# Fitting a nanobody to a PqqD family chaperone

A protein surface that mixes acidic side chains with oily ones poses a chemical dilemma. Covering the oily groups releases water favorably, but covering a carboxylate strips away water that it would rather keep. Our target, a PqqD family peptide modification chaperone from Pontixanthobacter, presents just such a surface.

Target sequence: MSAIRKASGEFIETDVDDETIIVSLASGELFSVKETGLAIWKLIDGSRDRGQLITALSAAYSVDETEIAYDIDAFLTDAARAGLLA

Starting nanobody: DVQLVESGGGVVQPGGSLRLSCVASGYTVSDWTTGWYRQAPGKEREKVAHIPPDGTTFYADSAKGRFTISRDESKNTVYLQMNSLRPEDTAAYYCRAQKSPLSPDYWGQGTLVTVSS

A model of the two together, with the target as the first chain:
């Protein structure tokens, strides 16, 4: 399975306190990710597929894989729509 | 525009029951994750329960066995049935909706639950 990667020419990101601000260069759409969204975003580094993201976050947060999978799938669907993933 | 309107709070004796309602507009309750949070005086807001789009339910340990989250798609409403209430359940209860962790979350104004003898 191919690892999930950010579309690193397609957005700008800046860390502010406990969140990251992401701006799409194509649309100007702005995202403010924190908590679960920030954790998912930080783990998308080209080394993990969907299952590996689920396993990593389930372990990090001591949360059942079924529960965290809903957050990860929603995040990935939305990030793909916004052009943030390669 | 997304709006969440909670109702059903009140004063109840220990061991009593209440049903909270969250009427949603601006999204369909089967498309987003909707949940219940609470905040007691002097404490941080904590998750109570949530229901993602496929209808699977998740509960905080403090709610398991006593509270039930459910939804009625025809009324675009999410419920929290609270049974065996304890004084520790006294809090403002808030409905929260989120499309995804990349998107902003939305909060209702809250409904107050007081459990006292």
């Amino acid at each position: 399975m191919s690892a999930i990667r950010k579309a690193s020419g397609e957005f700008i990101e800046t860390d502010v306190d406990d969140e990251t601000i992401i701006v799409s260069l194509a649309s100007g759409e702005l995202f403010s990710v924190k908590e679960t969204g920030l954790a998912i975003w930080k783990l998308i580094d080209g080394s993990r597929d969907r299952g590996q993201l689920i396993t990593a976050l389930s372990a990090a947060y001591s949360v059942d894989e079924t529960e965290i999978a809903y957050d990860i799938d929603a995040f990935l669907t939305d990030a793909a729509r916004a052009g943030l993933l390669a | 525009d997304v709006q969440l309107v909670e109702s059903g709070g009140g004063v109840v004796q220990p061991g009593g029951s209440l049903r909270l309602s969250c009427v949603a507009s601006g999204y369909t309750v089967s498309d987003w994750t909707t949940g219940w949070y609470r905040q007691a005086p002097g404490k941080e807001r904590e998750k109570v329960a949530h229901i993602p789009p496929d209808g699977t339910t998740f509960y905080a340990d403090s709610a398991k066995g006593r509270f039930t989250i459910s939804r009625d798609e025809s009324k675009n409403t999410v419920y929290l049935q609270m049974n065996s209430l304890r004084p520790e359940d006294t809090a403002a209860y808030y409905c929260r909706a989120q499309k995804s962790p990349l998107s902003p979350d939305y909060w209702g104004q809250g409904t107050l639950v007081t459990v006292s003898s």

Every structure and verdict here comes from computation, with no affinity measured. Numbering is sequential along each chain, without an antibody scheme. Each mutant is compared with the parent sequence, the best design so far.

At the start, the nanobody's CDR2 loop meets E67 and Y70 on a target helix. Its CDR3 reaches the target's D78 and a hydrophobic patch around F31 and F75.

## F to L at position 58

This mutant is a far poorer predicted binder. In the parent sequence, F58 of CDR2 rests against the target's E67 and Y70. With leucine, no reliable bound arrangement emerges, so there are no new contacts to inspect. The broad aromatic ring may supply support that a smaller aliphatic group cannot.

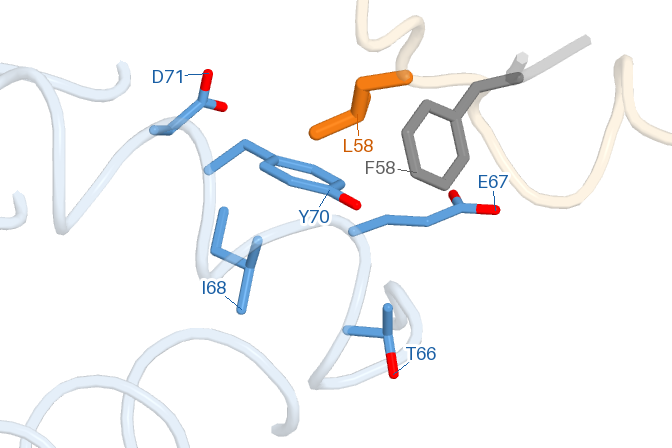
F to L at position 58 near target residues E67 and Y70, with the old side chain gray, the new one orange and target residues blue. Only one of the repeated predictions is pictured each time, with dashes for its possible hydrogen bonds; some don't hold up in repeat predictions, and the text doesn't count them.

## S to L at position 103

The predicted effect is positive. S103 in CDR3 gives up a hydrogen bond to the target's D78, and leucine lies against the target's F31 instead, while the binder's F58 picks up T66. Covering an aromatic ring is plausibly worth more here than a polar bond that competes with water. L103 joins the parent sequence.

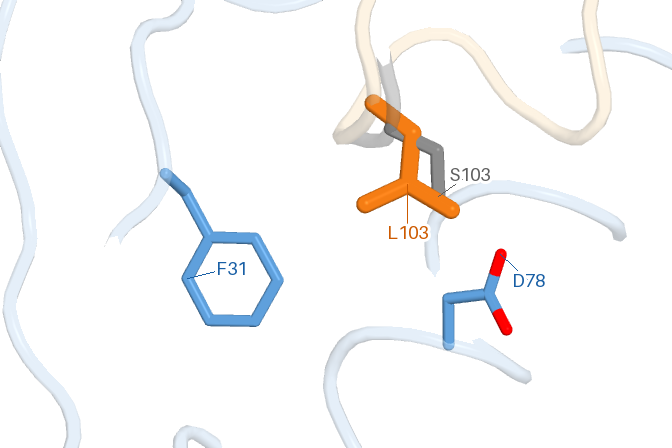
S to L at position 103, with target residues F31 and D78.

## L to I at position 102

Isoleucine is predicted to impair binding severely. L102 of CDR3 nestles among the target's F31, F75, D78, A79 and L84, whereas the mutant cannot be placed with confidence. The two side chains are isomers, which points to shape: isoleucine branches closer to the backbone.

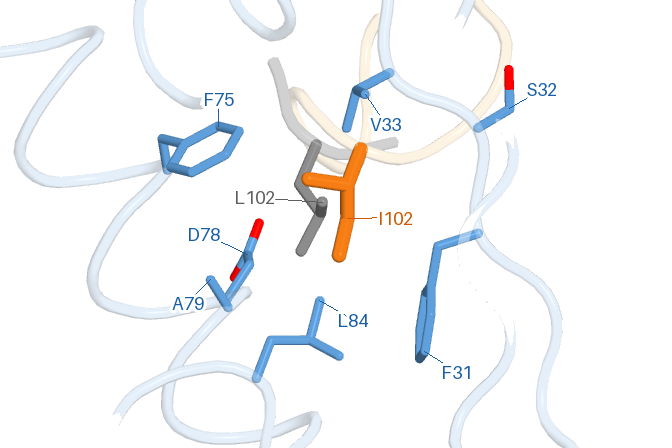
L to I at position 102, with target residues including F31, F75 and L84.

## P to F at position 101

Phenylalanine outperforms proline in silico and is carried forward. P101 in CDR3 touches the target's T36, I40, D71 and F75. The new ring loses I40 but adds G37 and A74, and glycine's lack of a side chain probably leaves it room.

Next door, the binder's L102 gains a backbone-to-backbone hydrogen bond with S32 on a target strand, so removing proline's constraint may also help the loop settle. The improvement comes despite binder residues F58, S100 and L102 losing touch with T66, A74 and A79, respectively.

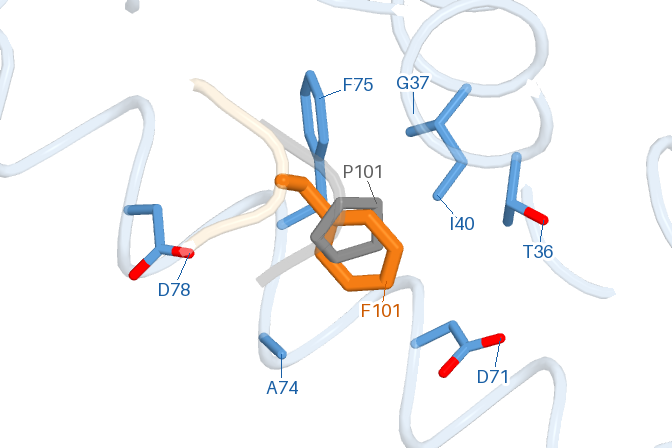
P to F at position 101, with target residues including T36, G37 and F75.

## L to I at position 102, beside F101

In the new parent sequence, this mutation again underperforms badly in silico. Isoleucine keeps the target's F31, F75 and D78 and the backbone bond to S32, but trades L84 for V33. The binder's F101 loses G37, though its backbone gains a hydrogen bond to D78. Leucine's longer reach appears to suit this pocket better.

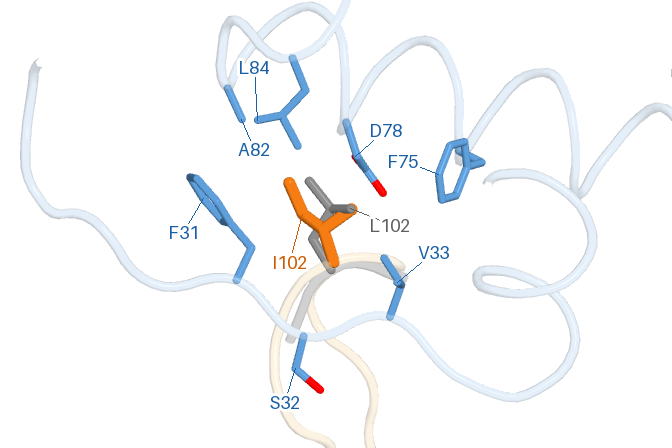
L to I at position 102, with target residues including F31, V33, F75 and L84.

## H to R at position 50

Arginine is predicted to improve binding. H50 in CDR2 merely leans on the target's E67, while R50 forms salt bridges with both E67 and D71. A long, positively charged side chain is a natural partner for these acids, which probably outweighs the lost salt bridge between the binder's D105 and the target's K34. The parent sequence now includes R50.

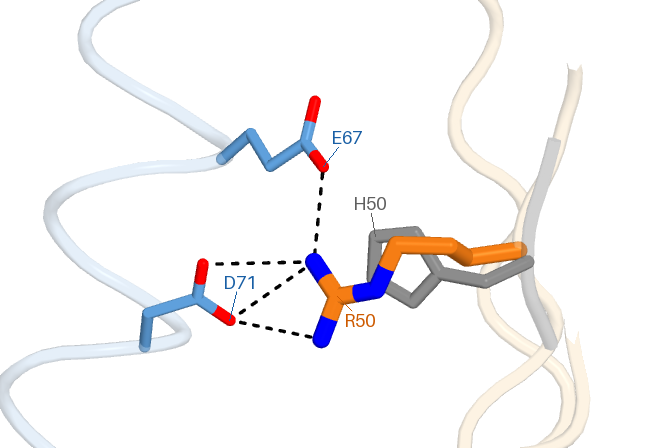
H to R at position 50, with target residues E67 and D71.

## T to Q at position 56

Predicted binding is essentially unchanged. T56 of CDR2 only grazes the target's Y70 in the current parent sequence, and the longer glutamine sits against it more fully. That extra contact brings no evident benefit, so threonine stays.

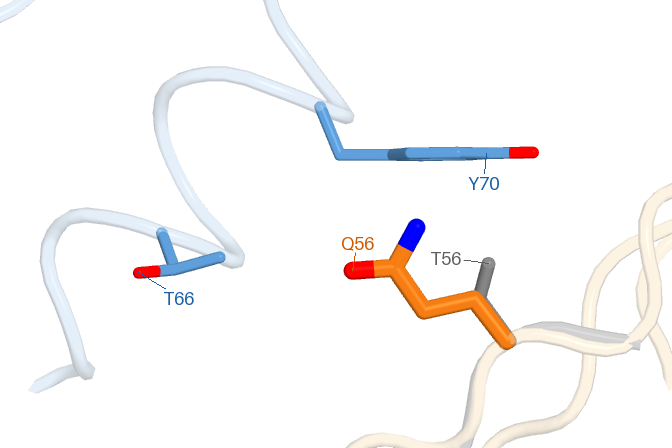
T to Q at position 56, with target residues T66 and Y70.

## T to S at position 34

This CDR1 mutation is neutral in silico and is not kept. Neither threonine nor serine holds a lasting contact with the target, so removing a methyl group probably matters little. The binder's F101 gains a backbone hydrogen bond to the target's D78 without shifting the result.

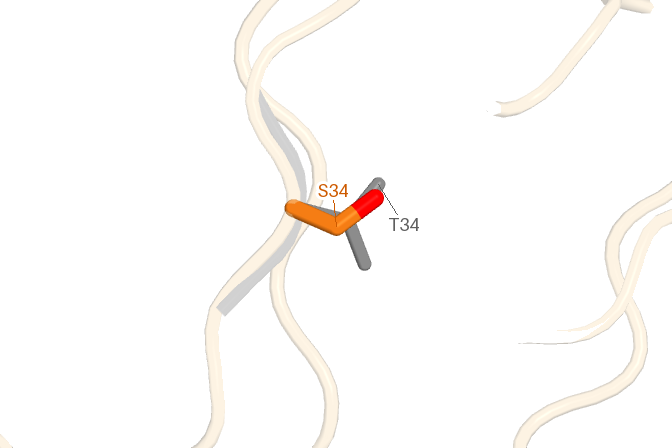
T to S at position 34, with no target residue close enough to draw.

## L to I at position 103

The predicted effect is strongly negative. By now L103 only brushes the target's L30, F31 and S32, and isoleucine brushes just F31 and S32. Elsewhere, the binder's F101 loses F75 and its K99 sits near the like-charged R81, although T56 gains a hydrogen bond to Y70 and S100 regains A74. A disturbed CDR3 may be responsible, but the light contacts at 103 do not explain so large a drop.

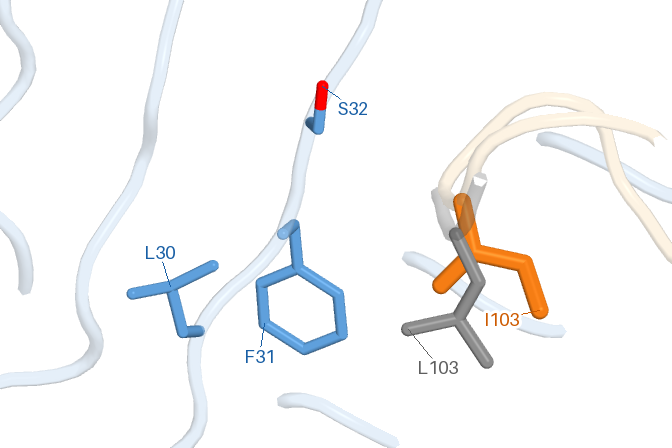
L to I at position 103, with target residues L30, F31 and S32.

## P to L at position 52

The mutant and the parent sequence are comparable predicted binders. Both side chains at this CDR2 position contact the target's Y70. The binder's T56 moves in on that tyrosine while D54 loses its hydrogen bond and packing there, changes that may cancel. Proline is retained.

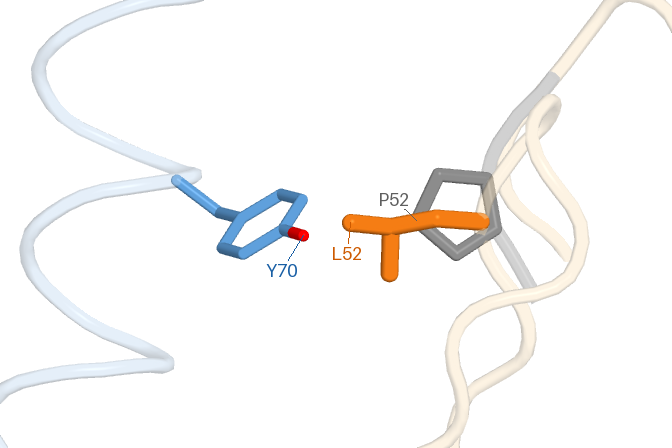
P to L at position 52, with target residue Y70.

## L to H at position 103

Histidine makes little difference to predicted binding, and leucine remains. Replacing leucine's glancing contacts, H103 lies against the target's F31 and bonds backbone to backbone with S32. The binder's T56 settles against Y70, but S100 loses its hydrogen bond to D78, perhaps offsetting these gains.

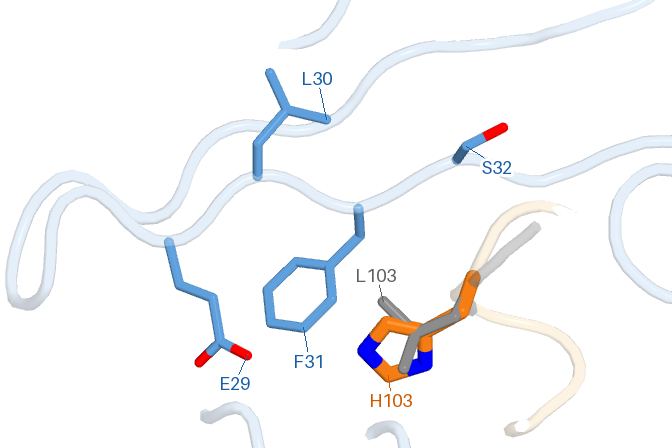
L to H at position 103, with target residues E29, L30, F31 and S32.

## F to V at position 101

Valine makes a much poorer predicted binder. Phenylalanine spans the target's T36, G37, D71 and F75, while valine reaches only F75, and the binder's L102 also slips off L84. Valine is hydrophobic but seems too small to fill the space.

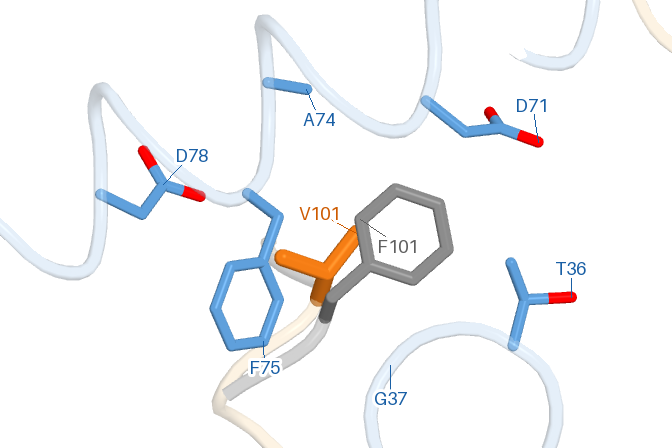
F to V at position 101, with target residues including T36, G37, D71 and F75.

## F to Y at position 101

Tyrosine underperforms in silico, though less drastically than valine. It keeps phenylalanine's contacts and adds the target's A74, a hydrogen bond to D71 and a backbone hydrogen bond to D78. These contacts do not account for the decline. One possibility is that burying the hydroxyl costs more than its bond repays.

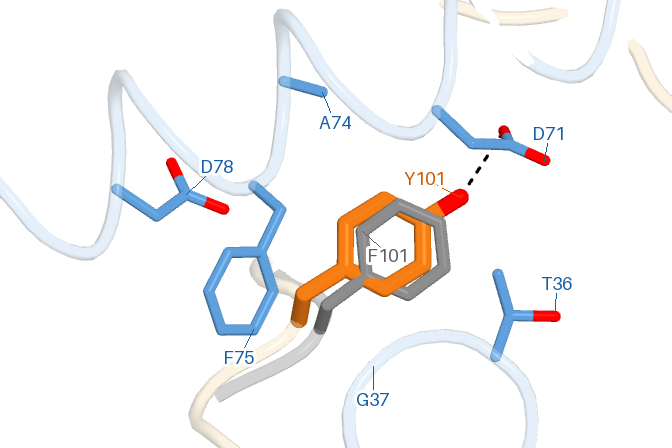
F to Y at position 101, with target residues including D71, A74, F75 and D78.

## L to V at position 103

The predicted effect is negligible, so the parent sequence stands. Valine exchanges leucine's faint contacts for a backbone bond with the target's S32. The target's D78 loses its hydrogen bond to the binder's S100 but gains one to the F101 backbone. Since valine also branches beside the backbone, branching alone cannot explain isoleucine's result here.

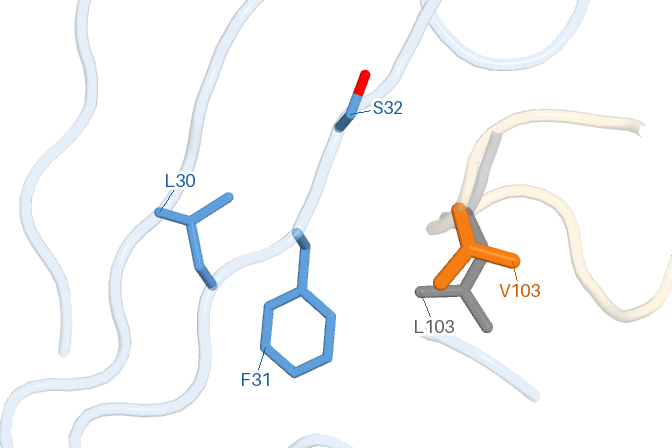
L to V at position 103, with target residues L30, F31 and S32.

## S to Y at position 100

This CDR3 mutation is predicted to impair binding sharply. Serine hydrogen-bonds to the target's D78, whereas tyrosine only presses against it. Other mutants lose that bond without harm, so crowding the carboxylate with a bulky ring is the likelier cause.

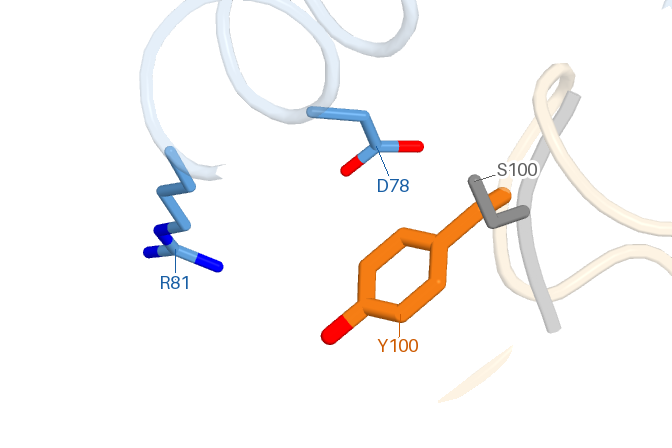
S to Y at position 100, with target residues D78 and R81.

## F to S at position 58

Serine falls far behind the parent sequence in silico. F58 covers the target's T66, E67 and Y70, but serine contacts only E67, hydrogen-bonding to it. The binder's D54 also loses its bond to Y70. Together with the leucine mutant, this suggests that the ring is an important support for CDR2.

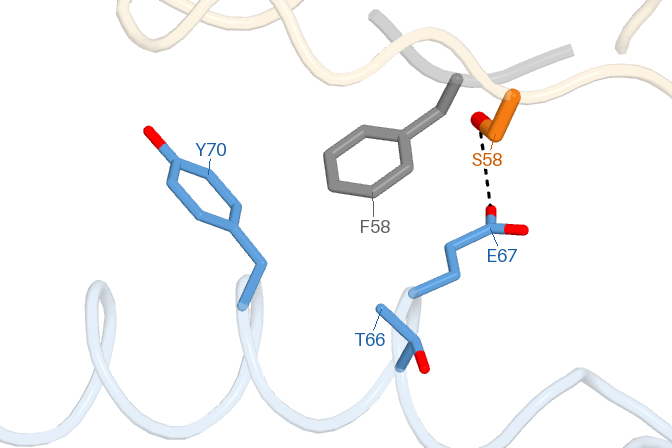
F to S at position 58, with target residues T66, E67 and Y70.

## What this target wants

The best design combines H to R at position 50, P to F at position 101 and S to L at position 103. It is a far better predicted binder than the starting nanobody, with a confidently modelled interface.

Final sequence: DVQLVESGGGVVQPGGSLRLSCVASGYTVSDWTTGWYRQAPGKEREKVARIPPDGTTFYADSAKGRFTISRDESKNTVYLQMNSLRPEDTAAYYCRAQKSFLLPDYWGQGTLVTVSS

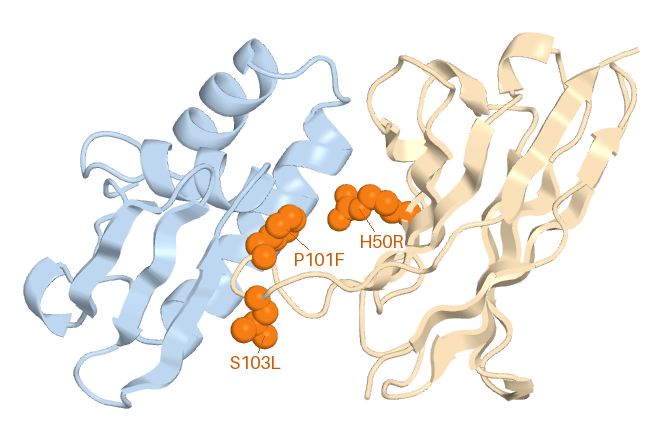
The final complex, with the target pale blue, the binder pale orange and side chains that differ from the start as orange spheres.

The predictions favor a hydrophobic CDR3 tip, with phenylalanine at 101 spanning the target's T36, G37 and F75, and leucine at 102 reaching F31, F75 and L84. Beside them, a small serine at 100 suits the target's D78. Position 103 accepts leucine, histidine or valine.

In CDR2, they favor phenylalanine at 58 against the target's Y70 and arginine at 50 facing E67 and D71. The binder's K47 and R96, neither of them varied, add salt bridges to E67 and E35, respectively. Positions 34, 52 and 56 tolerate the substitutions tried.

The changes predicted to hurt are leucine or serine at 58, tyrosine at 100, valine or tyrosine at 101, and isoleucine at 102 or 103. In these models, the target rewards positive charge beside its E67 and D71 and closely fitted nonpolar side chains over its hydrophobic patches.